# Mutating a helical minibinder against a cupin type-2 domain protein

Target, a cupin type-2 domain-containing protein from Pseudomonadota: MPHDHQRDCVLVKPACTFQGKQGLDYQIGISAQSAGARHIHMQLLTIPPGSKGKAHKHQEHETAIYALRGATGCWYGEALEKHAIVEEGDFFYIPAGMPHLPYNLSAEHEATALIARTDPNEQESVTLLPELDKQMARID

Starting binder, 68 residues: QAAEPWRLIQELNRLRAEAARSAEERDQGDRELLALARAAGGDIPEFIRLLRAEIEEVRRLVERLRRQ

Structure prediction before any mutation:
């Protein structure tokens, strides 16, 4: 398949928000589908106020995050036993295979971030971790 | 042990929503939660301790407001 000699620069304008498998709102920027990317993916993430995503990992792929607005907490580790705060202007790196769960620290305002990954096919890389989500469930 | 701090965050937010009288007070609540998370420095037991203390303070405020 002729991959290299047919390529040009592509301007991608964000058009649609969709909810990913992690339960968060995304706008695809750079992907295999939007730009013919082979190794990289870039998207915008929005976490609504007072909300969290789902626990997940990316088995083979790294994630880089730049926080655009607001502040998010991120639980990470094999049992979500570690915690980081990613504030506006911060960079956060998540290695391949690392379980993580982002949430919005604001009850009032959405948080937004730029997400880059080393997988041009966003949805196929996500492994949901429902046992970790059960640990986050409210006690009845 | 992420489940416990999440539950405490949700409880604190609920109590602050009950006490808040303005958008500015709600924004102040957001800033105070961020400050607690910063103070914990990534140490989950410390975050739990700080959250519990703040919840007790806000509960007292809510009870006082209900009596007025």
């Amino acid at each position: 398949m002729p991959h290299d000699h047919q390529r040009d620069c592509v301007l991608v304008k964000p058009a649609c928000t969709f909810q990913g498998k992690q339960g968060l709102d995304y706008q695809i920027g750079i992907s295999a589908q939007s730009a013919g990317a082979r190794h990289i993916h870039m998207q915008l993430l929005t976490i609504p106020p007072g909300s969290k995503g789902k626990a997940h990992k990316h088995q083979e792929h790294e994630t880089a995050i730049y926080a655009l607005r607001g502040a998010t907490g991120c639980w990470y580790g094999e049992a979500l036993e570690k915690h980081a705060i990613v504030e506006e202007g911060d960079f956060f790196y998540i290695p391949a295979g690392m379980p993580h769960l982002p949430y919005n620290l604001s009850a009032e305002h959405e948080a937004t971030a730029l997400i880059a990954r080393t997988d041009p096919n966003e949805q196929e890389s996500v492994t949901l971790l429902p046992e970790l989500d059960k640990q986050m469930a409210r006690i009845d | 042990q992420a489940a416990e701090p999440w539950r405490l965050i949700q409880e604190l937010n609920r109590l602050r929503a009950e006490a808040a009288r303005s958008a500015e007070e709600r924004d102040q609540g957001d800033r105070e939660l961020l400050a607690l998370a910063r103070a914990a420095g990534g140490d989950i037991p410390e975050f739990i301790r700080l959250l519990r203390a703040e919840i007790e303070e806000v509960r007292r405020l809510v009870e006082r407001l209900r009596r007025q």

The site combined target strands bearing Trp75, His83, Ile85, Glu87 and Tyr103 with a loop running from Leu105 to His109. In the starting model, binder helix 1 lay against target Trp75, Tyr103 and Met136. Helix 2 followed the loop and reached target Ile85 and Glu87, while helix 3 covered target Glu81 to His83.

All structures and binding outcomes here were computed, and none was measured. Each round mutated the best design so far, called the reference.

## Round 1: Ala17 to Lys and Ala23 to Pro

Binder Ala17 in helix 1 became Lys, and Ala23 in helix 2 became Pro. Neither alanine had been in stable contact with the target. With both mutations adopted, the target was predicted to be held more tightly, and the pair was carried forward.

Lys17 only grazed target Ala107 and Glu108, and Pro23 made no lasting contact. The lysine may have offered a favorable charge near the glutamate, or the proline may have steadied the start of its helix, but their effects were not separated.

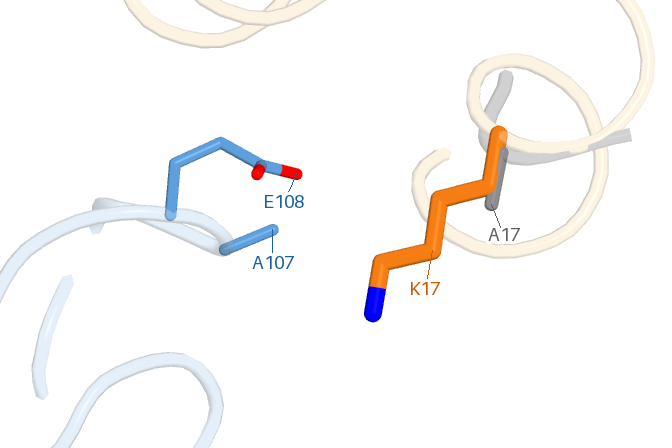
Ala17 to Lys near target Ala107 and Glu108, with the old side chain in gray, the new one in orange and target residues in blue. Throughout, dashed lines are the polar contacts of just the one model drawn; the description keeps to bonds found in a majority of the models.

## Round 2: Asp27 to Thr

Binder Asp27 in helix 2, which hydrogen bonded to target His109, became Thr. Placed in the reference, this mutation shifted predicted binding sharply for the worse, and it was dropped.

Thr27 merely brushed the histidine, and binder Asp30 lost its packing against target Glu108. The short, neutral threonine probably could not replace a carboxylate as the histidine's partner, and its branched shape is also less suited to a helix.

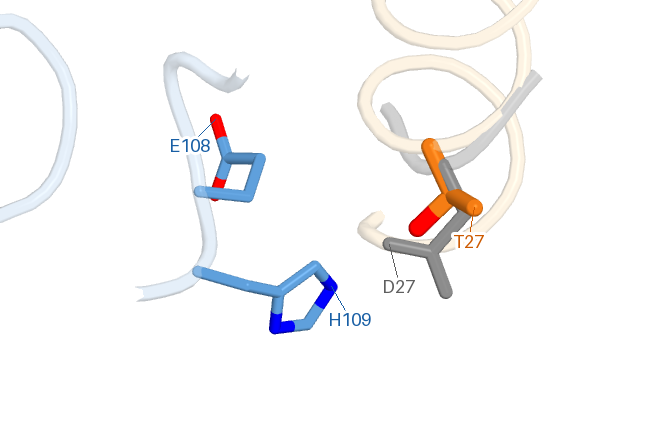
Asp27 to Thr, with target Glu108 and His109.

## Round 3: Pro5 to Gln and Val58 to Ala

Binder Pro5 in helix 1, which lightly touched target Trp75, became Gln. Val58 in helix 3, which had no stable target contact, became Ala. When these were introduced, computed binding improved, and both joined the reference.

Gln5 rested against target Trp75 and His83 and hydrogen bonded to His83 and Tyr103. Binder Leu34 also gained contact with target Leu105. An amide able to donate and accept hydrogen bonds plausibly suited these polar aromatic residues, although Ala58 may have contributed.

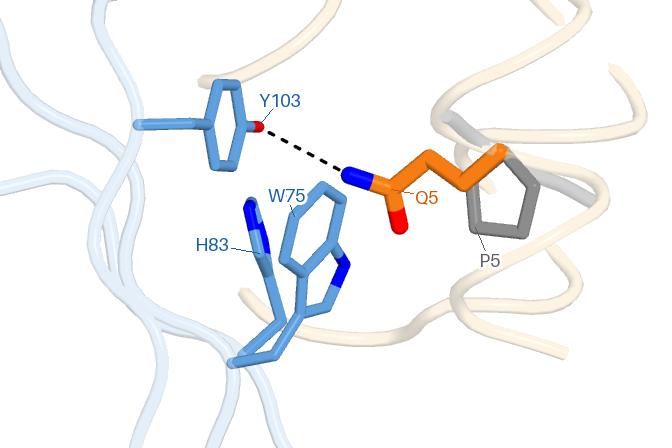
Pro5 to Gln, with target Trp75, His83 and Tyr103.

## Round 4: Arg16 to Tyr

Binder Arg16 in helix 1, which made no persistent target contact, became Tyr. With this mutation, the binder was predicted to bind better, and Tyr16 was kept.

The tyrosine did not engage the target either. Elsewhere, binder Asn13 gained a hydrogen bond to the backbone of target Leu105, and binder Arg38 settled against target Glu87, while binder Asp30 lost its bond to the backbone of target Ala107. The benefit may have been indirect, as the contacts gave no clear explanation.

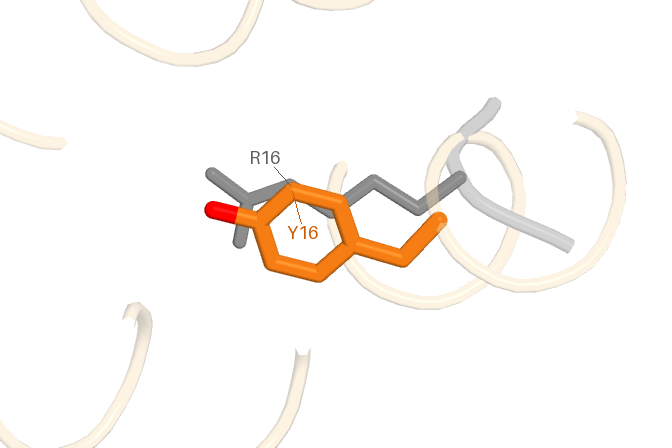
Arg16 to Tyr, with no target residue close enough to be drawn.

## Round 5: Leu34 to Gln and Phe47 to Met

Binder Leu34 in helix 2, which lay against target Glu87 and Leu105, became Gln. Binder Phe47 in helix 3, which leaned on target His83, became Met. With the pair adopted, the modelled hold on the target was weaker, and the reference stood.

Gln34 touched target Ala71 and Leu105 but left Glu87, and Met47 scarcely reached target His83. Added contacts at binder Gln5 and Asp30 did not compensate. Either a more polar side chain at position 34 or the loss of the ring at 47 could have been responsible.

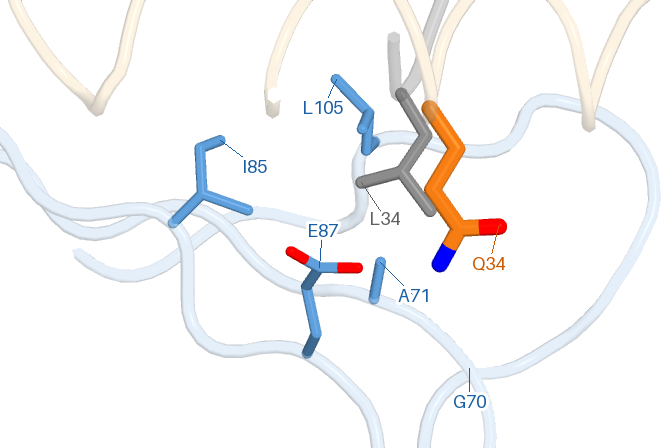
Leu34 to Gln, with target Ala71, Ile85, Glu87 and Leu105.

## Round 6: Gln5 to Asp and Leu33 to Met

Binder Gln5, which touched target Trp75 and hydrogen bonded to His83 and Tyr103, became Asp. Binder Leu33 in helix 2, which rested on target Leu105, became Met. Together they shifted predicted binding unfavorably and were not kept.

Asp5 bonded to target Trp75 and His83 but not Tyr103, while Met33 stayed on target Leu105. Binder Leu34, Ala37 and Arg38 lost packing along target Ile85 and Glu87. The shorter, charged aspartate may have drawn the binder into a poorer position, though this round alone could not assign the loss.

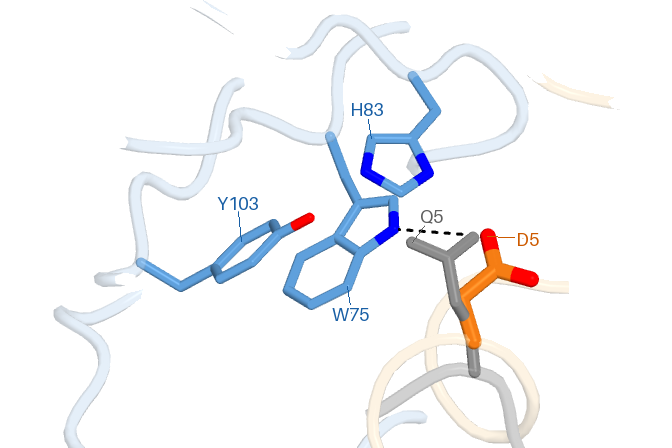
Gln5 to Asp, with target Trp75, His83 and Tyr103.

## Round 7: Trp6 to Ile and Leu33 to Trp

Binder Trp6 in helix 1 became Ile, and Leu33 became Trp. Trp6 had nestled among target Gly50, Ser51, Lys52, Trp75, Tyr103 and Met136, and Leu33 had touched target Leu105. When both mutations were introduced, predicted binding declined steeply, and they were discarded.

The binder could not be placed reliably, so no new contacts could be read. Isoleucine probably could not fill the space of the broad indole ring, and a tryptophan at position 33 may have crowded the interface.

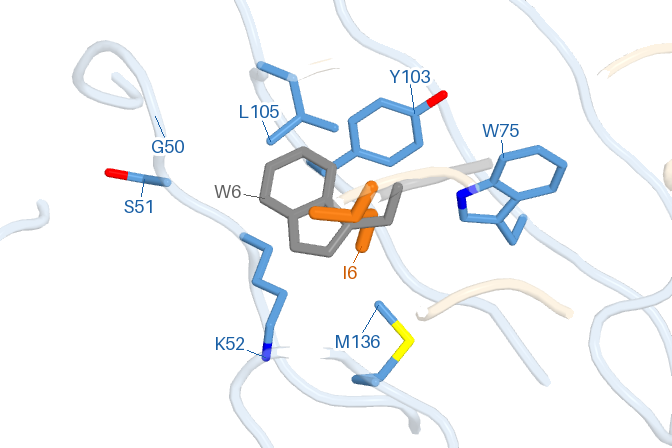
Trp6 to Ile, with target Gly50 to Lys52, Trp75, Tyr103 and Met136.

## Round 8: Ala3 to Phe and Leu34 to Pro

Binder Ala3 in helix 1, which touched target Met136, became Phe. Binder Leu34, the neighbor of target Glu87 and Leu105, became Pro. With these mutations, the binder was expected to bind far worse, and neither was retained.

Phe3 spread across target Gln135, Met136, Arg138 and Ile139, whereas Pro34 touched only target Ile85. Binder Asp27 came near the like charge of target Glu108. A proline within helix 2 likely distorted it, although a cost from the bulky phenylalanine could not be excluded.

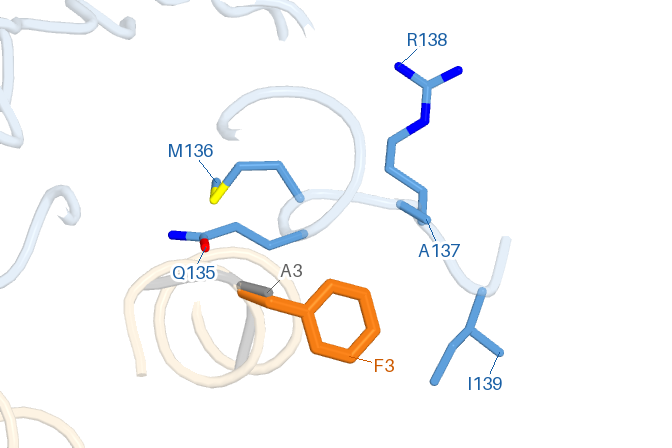
Ala3 to Phe, with target Gln135 to Ile139.

## Round 9: Leu34 to Asp

Binder Leu34, packed against target Glu87 and Leu105, was changed alone to Asp. With this mutation adopted, the target was predicted to be held much more weakly, so leucine stayed.

Asp34 lost the leucine's packing and put a negative charge beside target Glu87. Lost nonpolar contact and charge repulsion probably acted together.

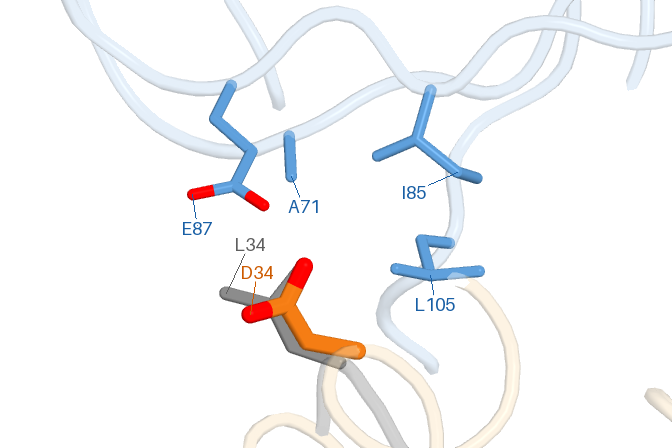
Leu34 to Asp, with target Ala71, Ile85, Glu87 and Leu105.

## Round 10: Asn13 to Phe and Leu34 to Arg

Binder Asn13 in helix 1, which bonded to the backbone of target Leu105 and touched Ala107, became Phe. Binder Leu34, against target Glu87 and Leu105, became Arg. In the reference, the pair moved computed binding in an unfavorable direction and was set aside.

Phe13 covered target Gly50 and Leu105 to Ala107 without the backbone bond. Arg34 touched target Ala71 and formed a salt bridge with Glu87 but left Leu105. Binder Gln5 exchanged its bonds to target His83 and Tyr103 for a bond to Trp75. The new contacts apparently did not repay those given up.

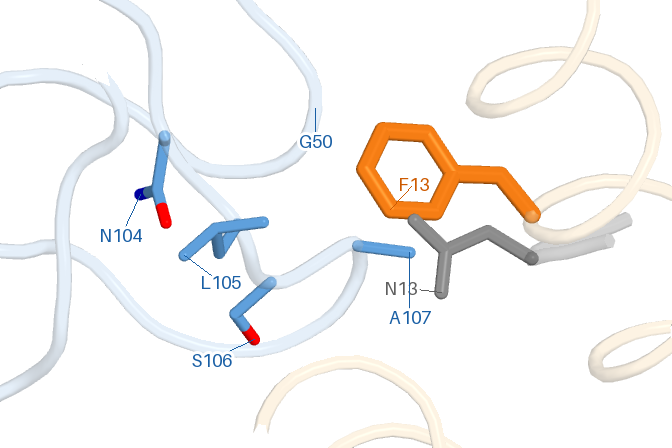
Asn13 to Phe, with target Gly50 and Asn104 to Ala107.

## Round 11: Asp30 to Asn and Ile44 to Met

Binder Asp30 in helix 2, which touched and hydrogen bonded to target Ser106, became Asn. Binder Ile44 in helix 3, which lay over target Glu81, Lys82 and His83, became Met. On their introduction, modelled binding declined, and the reference was unchanged.

Asn30 kept the hydrogen bond but lost the packing, and Met44 touched the same residues as isoleucine had. These small differences did not clearly explain the result.

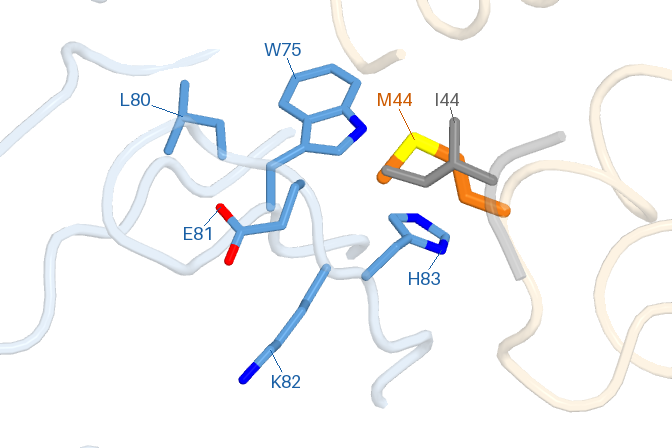
Ile44 to Met, with target Trp75 and Leu80 to His83.

## Round 12: Trp6 to His and Ile44 to Ser

Binder Trp6, which spanned target Gly50 to Lys52, Trp75, Tyr103 and Met136, became His. Binder Ile44, over target Glu81 to His83, became Ser. With both made, the binder was predicted to bind far worse, and the pair was rejected.

No dependable bound arrangement emerged. Both mutations removed hydrophobic bulk. The resemblance to round 7 suggested that Trp6 was an anchor, though neither round changed it alone.

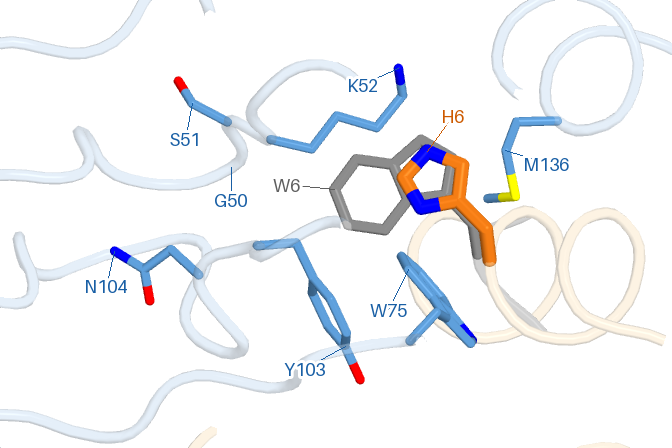
Trp6 to His, with target Gly50 to Lys52, Trp75, Tyr103 and Met136.

## Round 13: Phe47 to Gln

Binder Phe47, whose side chain lay against target His83, became Gln. With this mutation adopted, the predicted hold on the target weakened, and phenylalanine was retained.

Gln47 hydrogen bonded to the histidine, while binder Gln5 lost its bond to target Tyr103 and bonded to Trp75 instead. In keeping with round 5, aromatic packing seemed to serve this position better than a flexible side chain, even one that made a hydrogen bond.

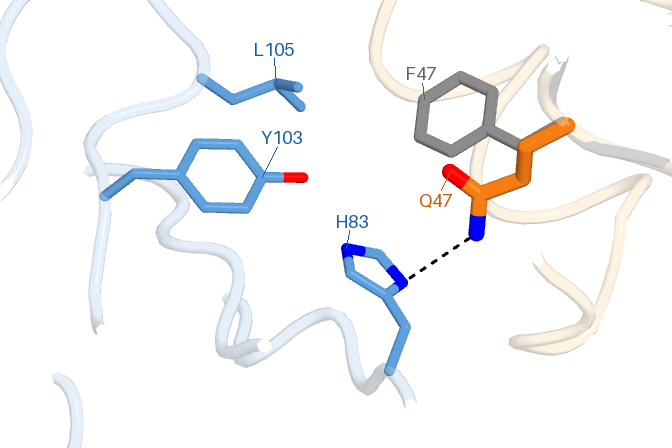
Phe47 to Gln, with target His83, Tyr103 and Leu105.

## Round 14: Gln5 to Ser and Ile9 to Tyr

Binder Gln5, the partner of target Trp75, His83 and Tyr103, became Ser. Binder Ile9 in helix 1, which sat on target Tyr103 and Leu105, became Tyr. Placed in the reference, they shifted predicted binding unfavorably and were dropped.

Ser5 bonded only to target Trp75. Tyr9 stayed on target Leu105 and bonded to the backbone of Asn104 but left Tyr103. Binder Asn13 and Leu33 lost their interactions with target Leu105. Serine was probably too short to replace glutamine, and the tyrosine may have displaced its neighbors.

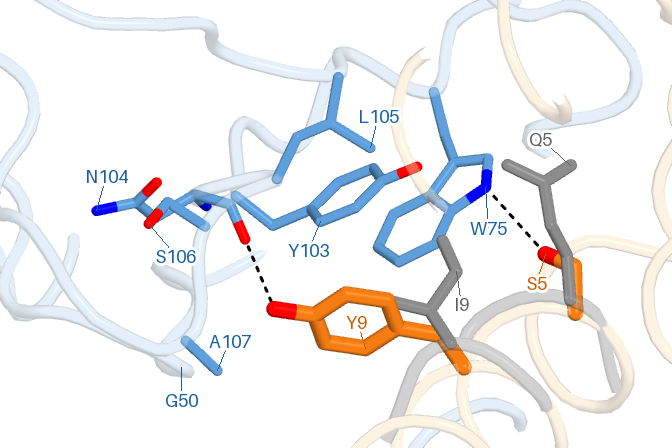
Ile9 to Tyr and Gln5 to Ser, with target Gly50, Trp75 and Tyr103 to Ala107.

## Round 15: Gln5 to Leu and Asp30 to Ser

Binder Gln5, hydrogen bonded to target His83 and Tyr103, became Leu. Binder Asp30, bonded to target Ser106, became Ser. When the pair was introduced, computed binding fell, and the reference stood.

Leu5 rested against target Trp75 and His83 but could offer no side-chain hydrogen bonds. Ser30 kept the bond to target Ser106 without the packing. The cost may have come from losing the amide, the carboxylate or both.

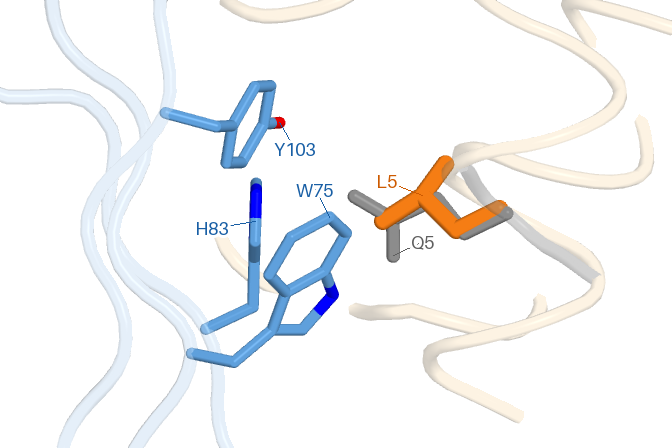
Gln5 to Leu, with target Trp75, His83 and Tyr103.

## Round 16: Leu33 to Met

Binder Leu33, which rested on target Leu105, was changed alone to Met. With this mutation, the binder was predicted to bind about equally well, and the reference kept leucine.

Met33 preserved the contact, as might be expected of a similarly sized nonpolar side chain. This suggested that the decline in round 6 arose mainly from Gln5 to Asp.

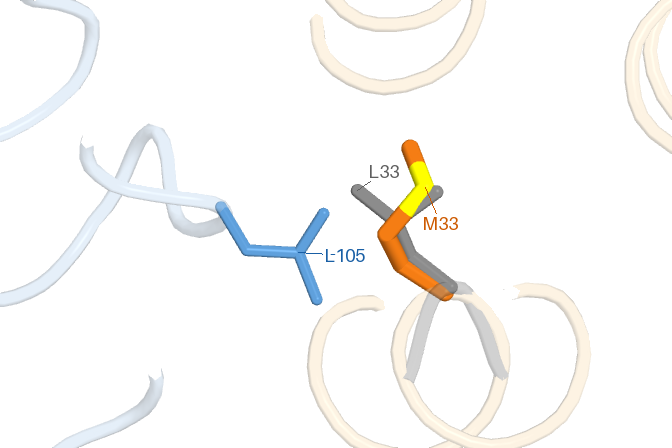
Leu33 to Met, with target Leu105.

## The resulting design

The best design was the reference established in round 4. It carried Pro5 to Gln, Arg16 to Tyr, Ala17 to Lys, Ala23 to Pro and Val58 to Ala. It was predicted to bind far better than the starting binder, and its interface was modelled with confidence.

Final binder: QAAEQWRLIQELNRLYKEAARSPEERDQGDRELLALARAAGGDIPEFIRLLRAEIEEARRLVERLRRQ

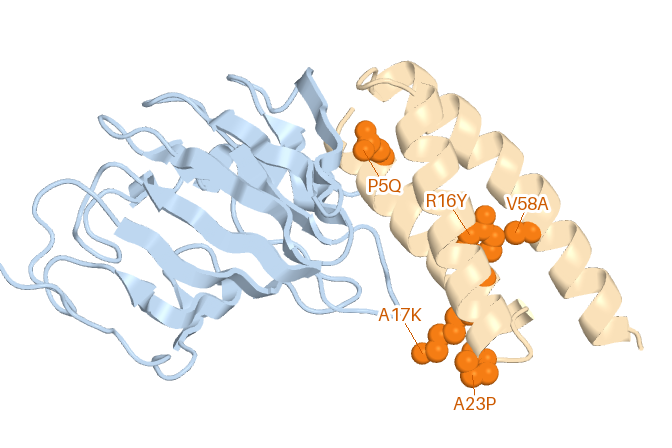
The whole final complex, with the target in pale blue, the binder in pale orange and side chains that differ from the start as orange spheres.

## What the predictions favored for this target

On binder helix 1, the predictions favored a large aromatic, Trp6, between the target's Gly50 loop and its Trp75, Tyr103 and Met136. Beside it, binder Gln5 supplied a neutral amide long enough to bond to target His83 and Tyr103. Nonpolar Ile9 and polar Asn13 extended the binder's contact to target Leu105. The evidence for all these positions came from paired mutations.

On helices 2 and 3, single mutations supported a carboxylate at binder position 27 for target His109, leucine at 34 against target Glu87 and Leu105, and an aromatic ring at 47 against target His83. Position 33 accepted Leu or Met. The best design also retained binder Asp30 and Ile44, along with untested salt bridges from binder Arg26 and Arg38 to target Glu108 and Glu87, respectively. Binder Tyr16 showed that a position without direct contact could also improve predicted binding.

The predictions disfavored a negative charge beside target Glu87, as well as designs that shrank binder Trp6 or put proline at position 34. Designs that traded existing nonpolar packing for a new hydrogen bond or salt bridge were also predicted to bind less well.